# Designing a minibinder against FliW

The target is the flagellar assembly protein FliW from Gryllotalpicola.

Target sequence: MSATVELIAPLAGIPGTSYVIDEVDAGLFTLRSLSEPLRLFVVEGASLPTYQPELDDAQIAALGLTEPDDAELYVVVNPADGTPTLNLLAPIIVNRHSRRGAQLVLDASRWPLRASLDELLAS

Starting binder sequence: MSEFLKEFLSEDPKSVFAKMLELMYEEDLKDLSEEEARKELYEFWEQYKNVVSKEEFEKAVEKIFSQ

Computed backbone of the complex, before any changes:
Amino acid sequence: MSATVELIAPLAGIPGTSYVIDEVDAGLFTLRSLSEPLRLFVVEGASLPTYQPELDDAQIAALGLTEPDDAELYVVVNPADGTPTLNLLAPIIVNRHSRRGAQLVLDASRWPLRASLDELLAS
Amino acid sequence: MSEFLKEFLSEDPKSVFAKMLELMYEEDLKDLSEEEARKELYEFWEQYKNVVSKEEFEKAVEKIFSQ
């Protein structure tokens, strides 16, 4: 079951703003570009314990969010050297109603760019 | 967190990448010809060629098609 994501601006270094998001297993999704031969694996933020980042008023307004439950959060999985990591610093956030989204950079002192499972479970 | 995510995120990077290829293939590539599916997998690997060697990629792809 596919859903659209229309980004307000392109992801850094990737042209295009139209994507399809699909769940491929419990809590794991692909985000597939409609304009480039590219897809990302993302984890649904609701599947992550303690990951409840706060958005500032400008971020909320940019996405047209009116209630906390209006936001779908997704974090990119990186098969990096060492252990796979999650980008908790810059989630992709989607307004569940409008399907408009953005990659938003959060507070780097609170949220790591490359979080391992061990770091996530320790928090 | 689901048992799937715990296992997926606890794998080493080479195994996680191989699993990503398998999930991609099962998601929407298995109905393509092998040539077309290999092209899609290769394009995905190009996104990670700085952290996953071509040899590791080719090994993972051959596992998919040797079954």
């Amino acid at each position: 079951m596919s859903a659209t994501v229309e980004l307000i601006a392109p992801l850094a270094g990737i042209p295009g703003t139209s994507y399809v998001i699909d769940e491929v297993d419990a809590g794991l999704f692909t985000l597939r570009s409609l304009s480039e031969p590219l897809r990302l694996f993302v984890v649904e933020g609701a599947s992550l314990p303690t990951y409840q980042p706060e958005l500032d008023d400008a971020q909320i307004a940019a996405l047209g969010l009116t209630e906390p439950d209006d936001a779908e959060l997704y974090v990119v999985v990186n098969p990096a050297d060492g252990t796979p990591t999650l980008n908790l610093l810059a989630p992709i956030i989607v307004n569940r109603h409008s399907r408009r989204g953005a990659q938003l950079v959060l507070d780097a002192s609170r949220w790591p760019l490359r979080a391992s499972l061990d770091e996530l479970l320790a928090s | 967190m689901s048992e799937f995510l715990k296992e997926f995120l606890s794998e080493d990077p080479k195994s996680v990448f191989a699993k990503m290829l398998e999930l991609m293939y099962e998601e929407d590539l298995k109905d393509l010809s092998e040539e077309e599916a290999r092209k899609e997998l290769y394009e995905f690997w190009e996104q990670y060629k700085n952290v996953v060697s071509k040899e590791e990629f080719e090994k993972a792809v051959e596992k998919i098609f040797s079954q």

All structures and outcomes here are computed, not measured in an experiment.

## The hydrophobic face and its edges

Is it correct to say that F8W/L29D/F44D outperforms the starting design, our initial reference?

Prediction: Incorrect; it underperforms badly. In binder helix 1, W8 keeps F8's contact with target L28 and reaches V77, while position 29 still has no steady partner. In helix 3, F44 lies against target R39 and F41, whereas D44 offers only a salt bridge to R39. Charge may be a poor substitute for that aromatic packing.

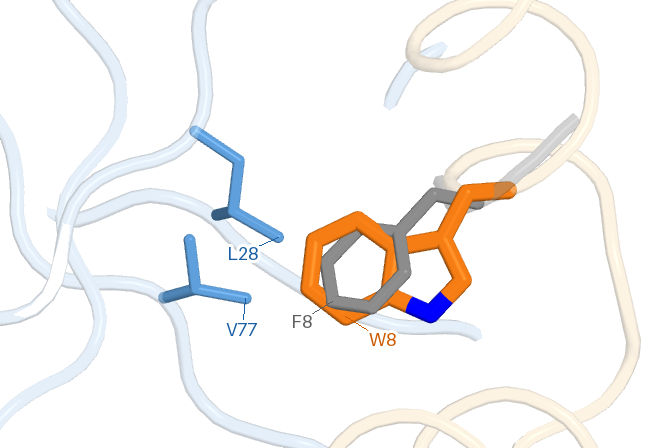
F8W beside target L28 and V77, with the old side chain gray, the new one orange and the target's residues blue. Dashes in these pictures mark polar contacts in a single prediction; the text counts only contacts that most of the models share.

Does F4D/V16I/M20N impair predicted binding?

Prediction: Yes, severely. In the reference, binder F4 meets target D25 and L28, V16 meets target P84, and M20 rests on target F41, V77 and P79. The variant cannot be placed reliably, but polar replacements at 4 and 20 plausibly suit these largely nonpolar surfaces poorly.

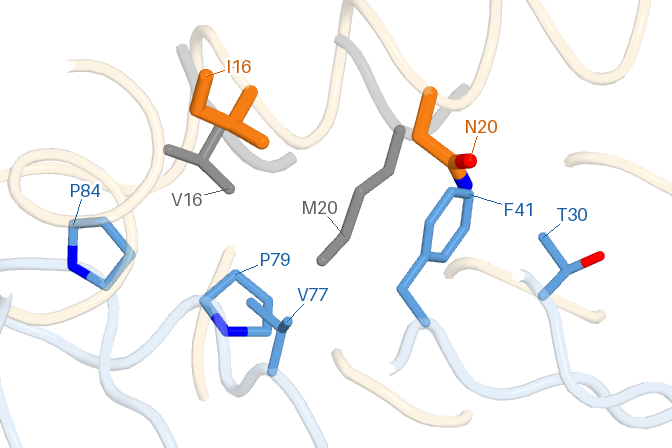
M20N and V16I, superimposed on the reference pose, near target F41, V77, P79 and P84.

In which direction does E11M/E26D push computed binding?

Prediction: Upward, and this variant becomes the reference. Binder loop residue 11 only grazes target T83 and P84 before and after, and residue 26 makes no lasting contact. Elsewhere, binder L23 gains target V24 and binder E40 pairs with target R39, though some packing on target P79 and T83 goes. The replacements' own contacts do not explain the gain.

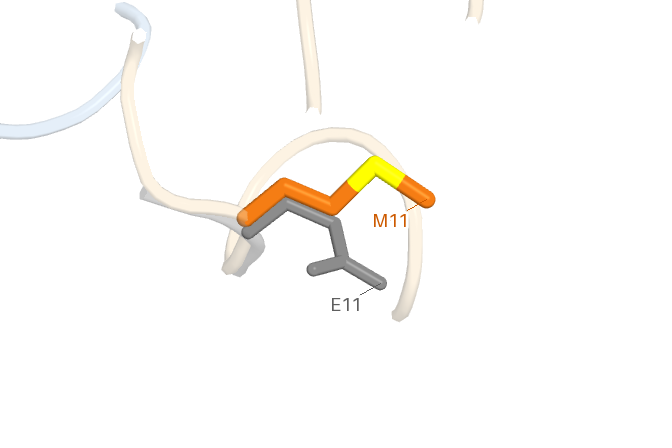
E11M, with no target residue near enough to draw.

True or false: F4Y/Q47V is expected to bind less tightly than the reference?

Prediction: True, much less tightly. Binder Y4 keeps F4's partners, target D25 and L28. Binder Q47 packs against target L38 and hydrogen-bonds to the R39 backbone; the shorter V47 scarcely reaches L38, and its side chain cannot form that bond, a plausible source of the loss.

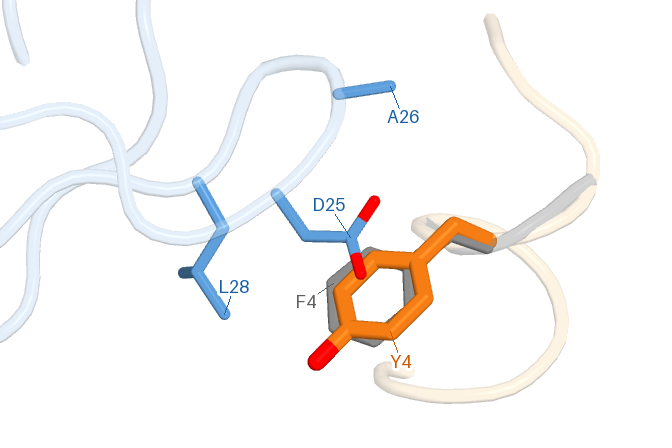
F4Y beside target D25, A26 and L28.

## Binder helices against the target's strands

Is it correct to say that M11E/M20F/E27Q outperforms the reference?

Prediction: Incorrect; it falls far short. In binder helix 2, F20 keeps target F41 but exchanges V77 and P79 for T30 and R39. Binder Q27 loses E27's hydrogen bond to target T30, and position 11 stays peripheral. A rigid ring may fit less well than flexible methionine, though this step does not isolate it.

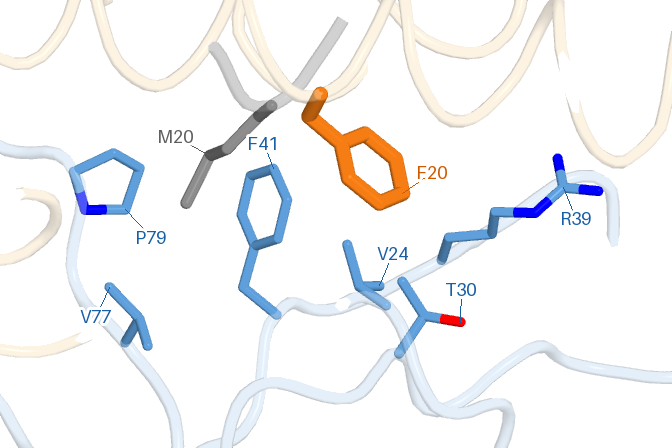
M20F among target T30, R39, F41, V77 and P79.

Does M1Q/M20Q impair modelled binding?

Prediction: Yes, greatly. The reference sets binder M1 against target L117 and M20 against target F41, V77 and P79. No dependable arrangement emerges for the variant. Glutamine is about as long as methionine, so its polarity is the likelier problem.

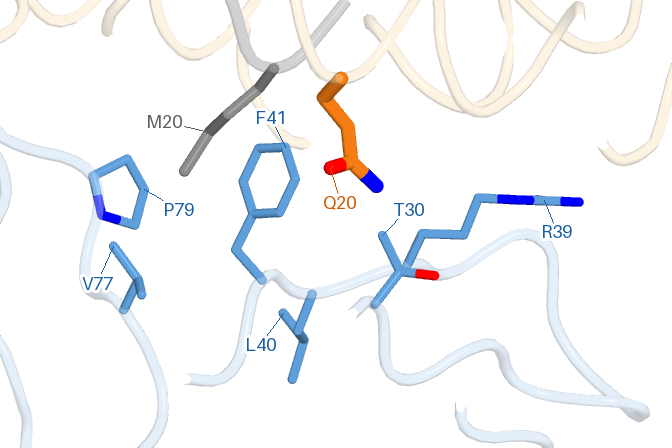
M20Q with target R39, F41, V77 and P79.

Which way does F8N/E27F move predicted binding?

Prediction: Sharply downward. Binder N8 gives up F8's hold on target L28, and nearby M1, F4 and L5 also shed contacts, suggesting that the ring helps seat helix 1. Binder F27 still lies against target D22 and V24 but cannot hydrogen-bond to T30.

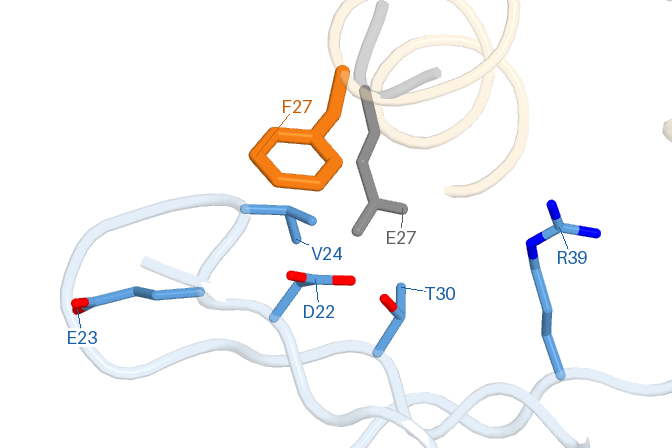
E27F near target D22, V24 and T30.

True or false: P13V/D28E/F44Y is computed to bind less tightly than the reference?

Prediction: False; binding is roughly equal, and the reference stays. Binder V13 replaces proline's packing on target G82 with a backbone hydrogen bond. Binder E28 keeps the salt bridge to target R39, loses R32, bonds to T30 and approaches the like-charged D22. Binder Y44 preserves packing on target R39 and F41, suggesting that either ring serves.

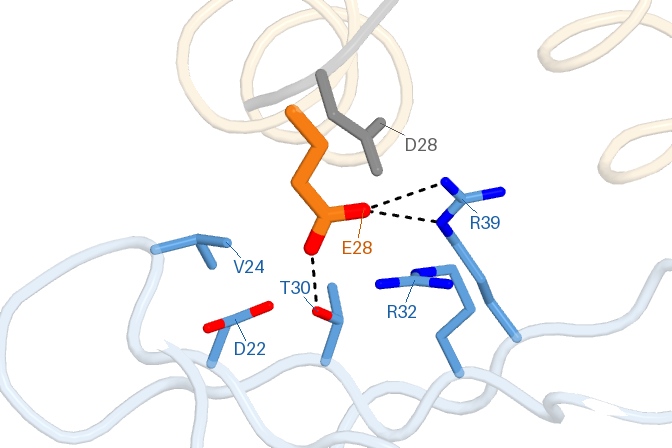
D28E among target D22, T30, R32 and R39.

Does F8D/L9Q/E40S weaken expected binding?

Prediction: Yes, by a wide margin. The replacements remove the binder's nonpolar partners for target L28, L86 and L117, along with an acid that pairs with target R39. Any of these losses could matter, and the variant's placement is too uncertain to reveal new contacts.

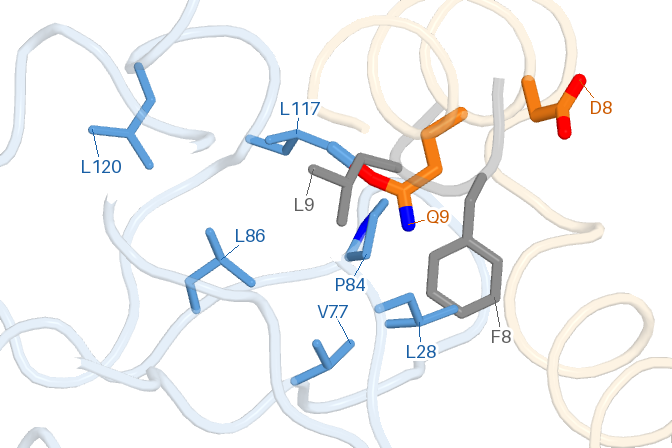
L9Q and F8D with target L28, L86 and L117.

## The loops and their neighbouring contacts

Is it correct to say that D12L/E40D surpasses the reference?

Prediction: Incorrect; it does far worse. Binder loop residue 12 just brushes target G82 in either form. Binder D40 keeps E40's charge but loses the salt bridge to target R39, probably because aspartate is one carbon shorter.

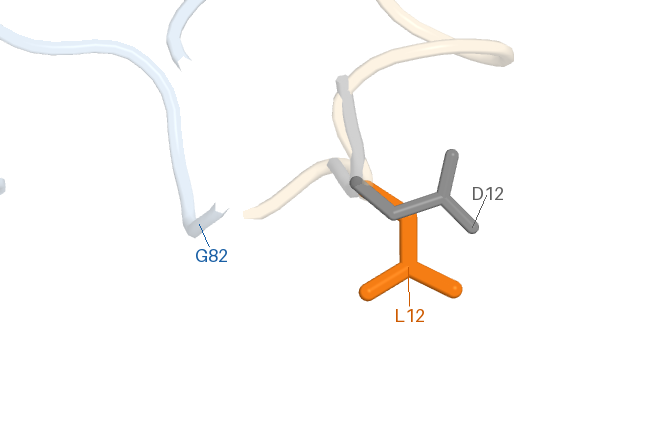
D12L beside target G82.

Does L9F/L29F/E43D impair computed binding?

Prediction: No; binding is about unchanged, so the reference stands. Binder F9 retains target L86 and L117 and adds V43, V77 and P84. Binder F29 settles against target R39, and D43 keeps E43's contact with target P37. The extra packing brings no clear benefit, perhaps offset by binder D28 losing its salt bridge to target R32.

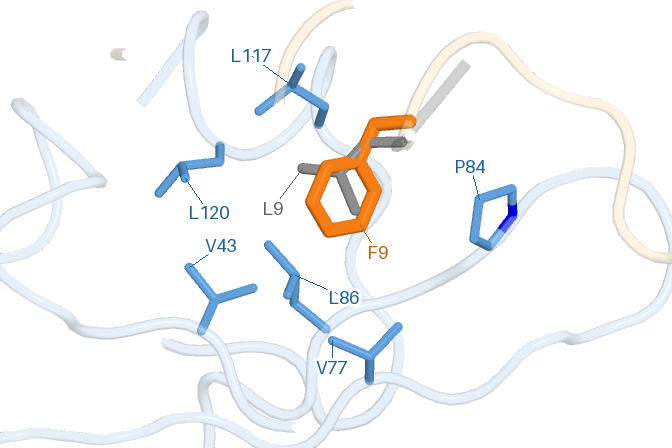
L9F among target V43, V77, P84, L86 and L117.

In which direction does K6R/P13S/E27S push modelled binding?

Prediction: Upward, and all three replacements enter the reference. At the start of binder helix 2, P13 merely rests on target G82. S13 hydrogen-bonds to the backbone of target A80, G82 and T83 and packs against P79 and T83. Serine supplies a hydroxyl and a backbone NH, both absent from proline, which may suit this loop.

Binder S27 keeps target V24 and, while losing the T30 bond, removes a negative charge beside target D22. Binder R6, like K6, hardly meets target L117. The credit cannot be divided among the three.

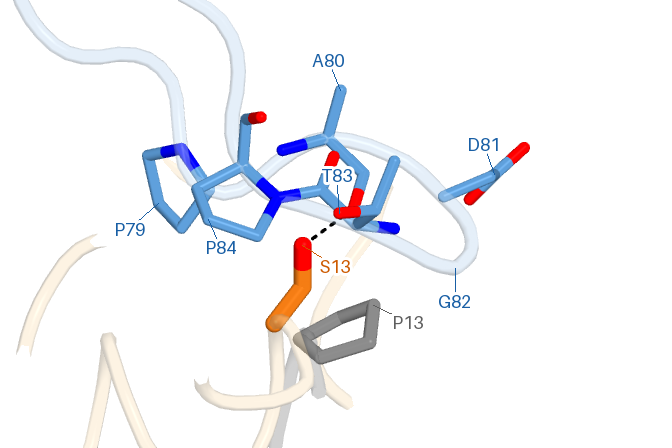
P13S beside target residues P79 to P84.

True or false: S13I/L23D is predicted to bind less tightly than the reference?

Prediction: True, it binds less tightly. Binder I13 keeps the backbone bond to target G82 but loses those to A80 and T83. Binder D23 stays on target V24, abandons F41 and brings its charge near target D25. A new salt bridge between binder K19 and target D25 apparently fails to compensate.

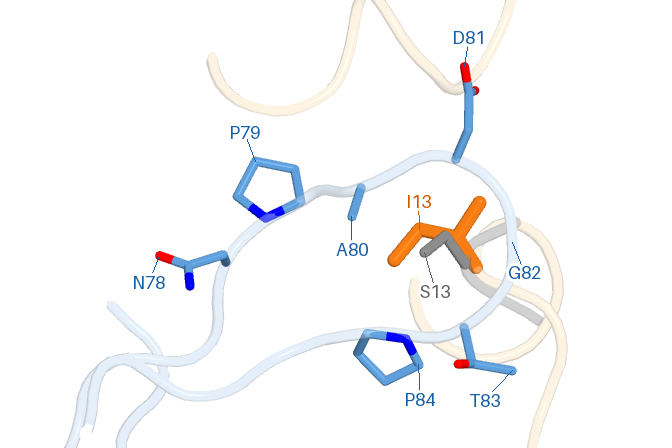
S13I beside target A80, G82, T83 and P84.

Is it correct to say that M11K/M20F outperforms the reference?

Prediction: Incorrect; it underperforms. Binder K11 remains at the fringe of target T83 and P84, and this time F20 retains methionine's partners, target F41, V77 and P79. Binder S27 slips off target V24, but the contacts offer no clear explanation.

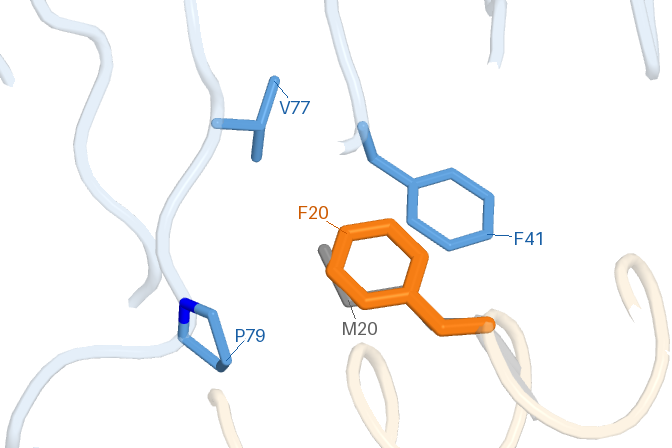
M20F against target F41, V77 and P79.

## The binder's flanking helices

Does L5F/L9D/S13V impair predicted binding?

Prediction: Yes, heavily. Binder F5 adds target L28 and L117 to leucine's contacts, while binder F8 loses L28. Binder D9 leaves target L86 and, despite new hydrogen bonds to the target backbone, sits near the acidic D118. Binder V13 lacks serine's bonds to the target loop. Repulsion and lost anchoring may both contribute.

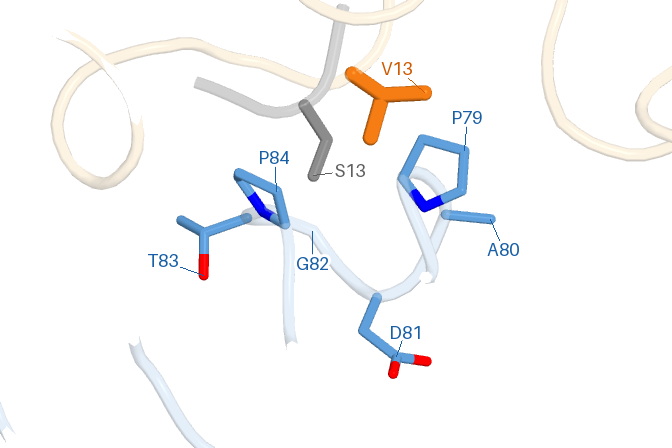
S13V beside target A80, G82 and T83.

Which way does M1Q/L29A/F44M shift expected binding?

Prediction: Far downward. Binder Q1 loses target L117 and only skims P49, while A29 gives up a marginal contact with target R39. Binder M44 keeps target F41 but no longer covers R39, again hinting that a ring is useful there.

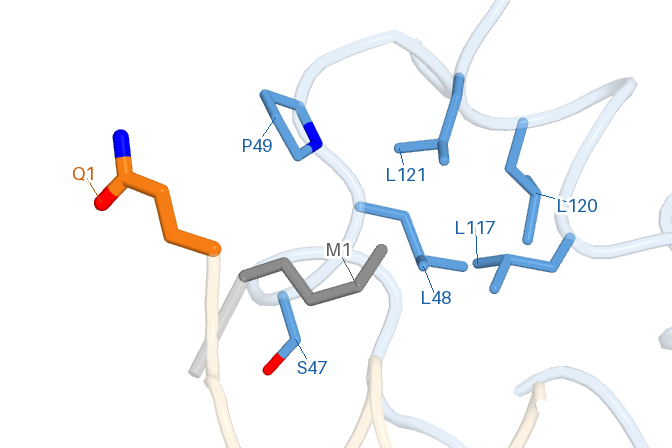
M1Q near target P49, L117 and L120.

True or false: D12S/E35K/Y48N is modelled to bind less tightly than the reference?

Prediction: False; the two are about level, and the reference is kept. Binder residue 12 stays at the edge of the target loop, and residue 35 has no steady partner either way. Binder N48 largely gives up Y48's packing on target P79, suggesting that this contact is dispensable here.

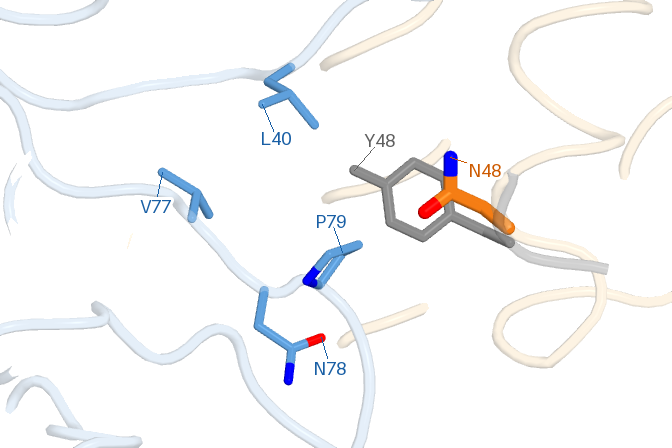
Y48N near target L40, V77, N78 and P79.

## The whole interface

The best design overall carries K6R/E11M/P13S/E26D/E27S and is predicted to bind better than the start, with a confidently modelled interface.

Final sequence: MSEFLREFLSMDSKSVFAKMLELMYDSDLKDLSEEEARKELYEFWEQYKNVVSKEEFEKAVEKIFSQ

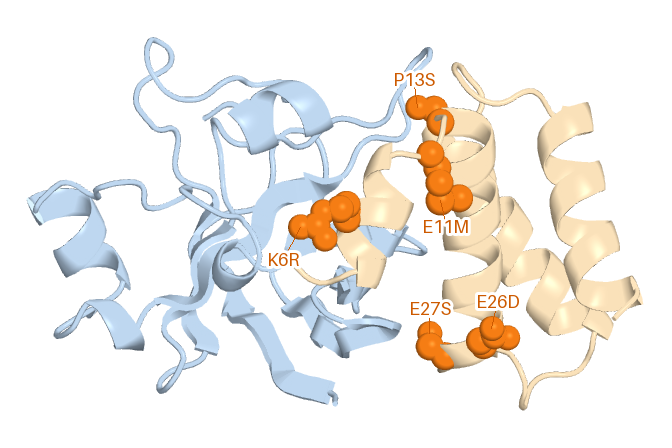
The final complex, with the target pale blue, the binder pale orange and side chains that differ from the start as orange spheres.

What does FliW want from a binder? Every step combines replacements, so lessons about single positions are inferences. The predictions favor a hydrophobic face: binder F4 and F8 over target L28, leucine or phenylalanine at 9 against target L86 and L117, and binder M20 and L23 around target F41. At binder position 44 they favor phenylalanine or tyrosine, spanning target R39 and F41.

Around that face, they favor polar groups that reach their partners: binder S13 for the backbone of the target's A80–T83 loop, Q47 for the backbone of target R39, and E40 and an acid at 28 for that arginine's charge. A small, neutral residue at binder position 27 appears to suit the surroundings of target D22.

The predictions argue against polar replacements within the hydrophobic face, phenylalanine at 20, a shortened side chain at 40, and new acids facing target D25 or D118.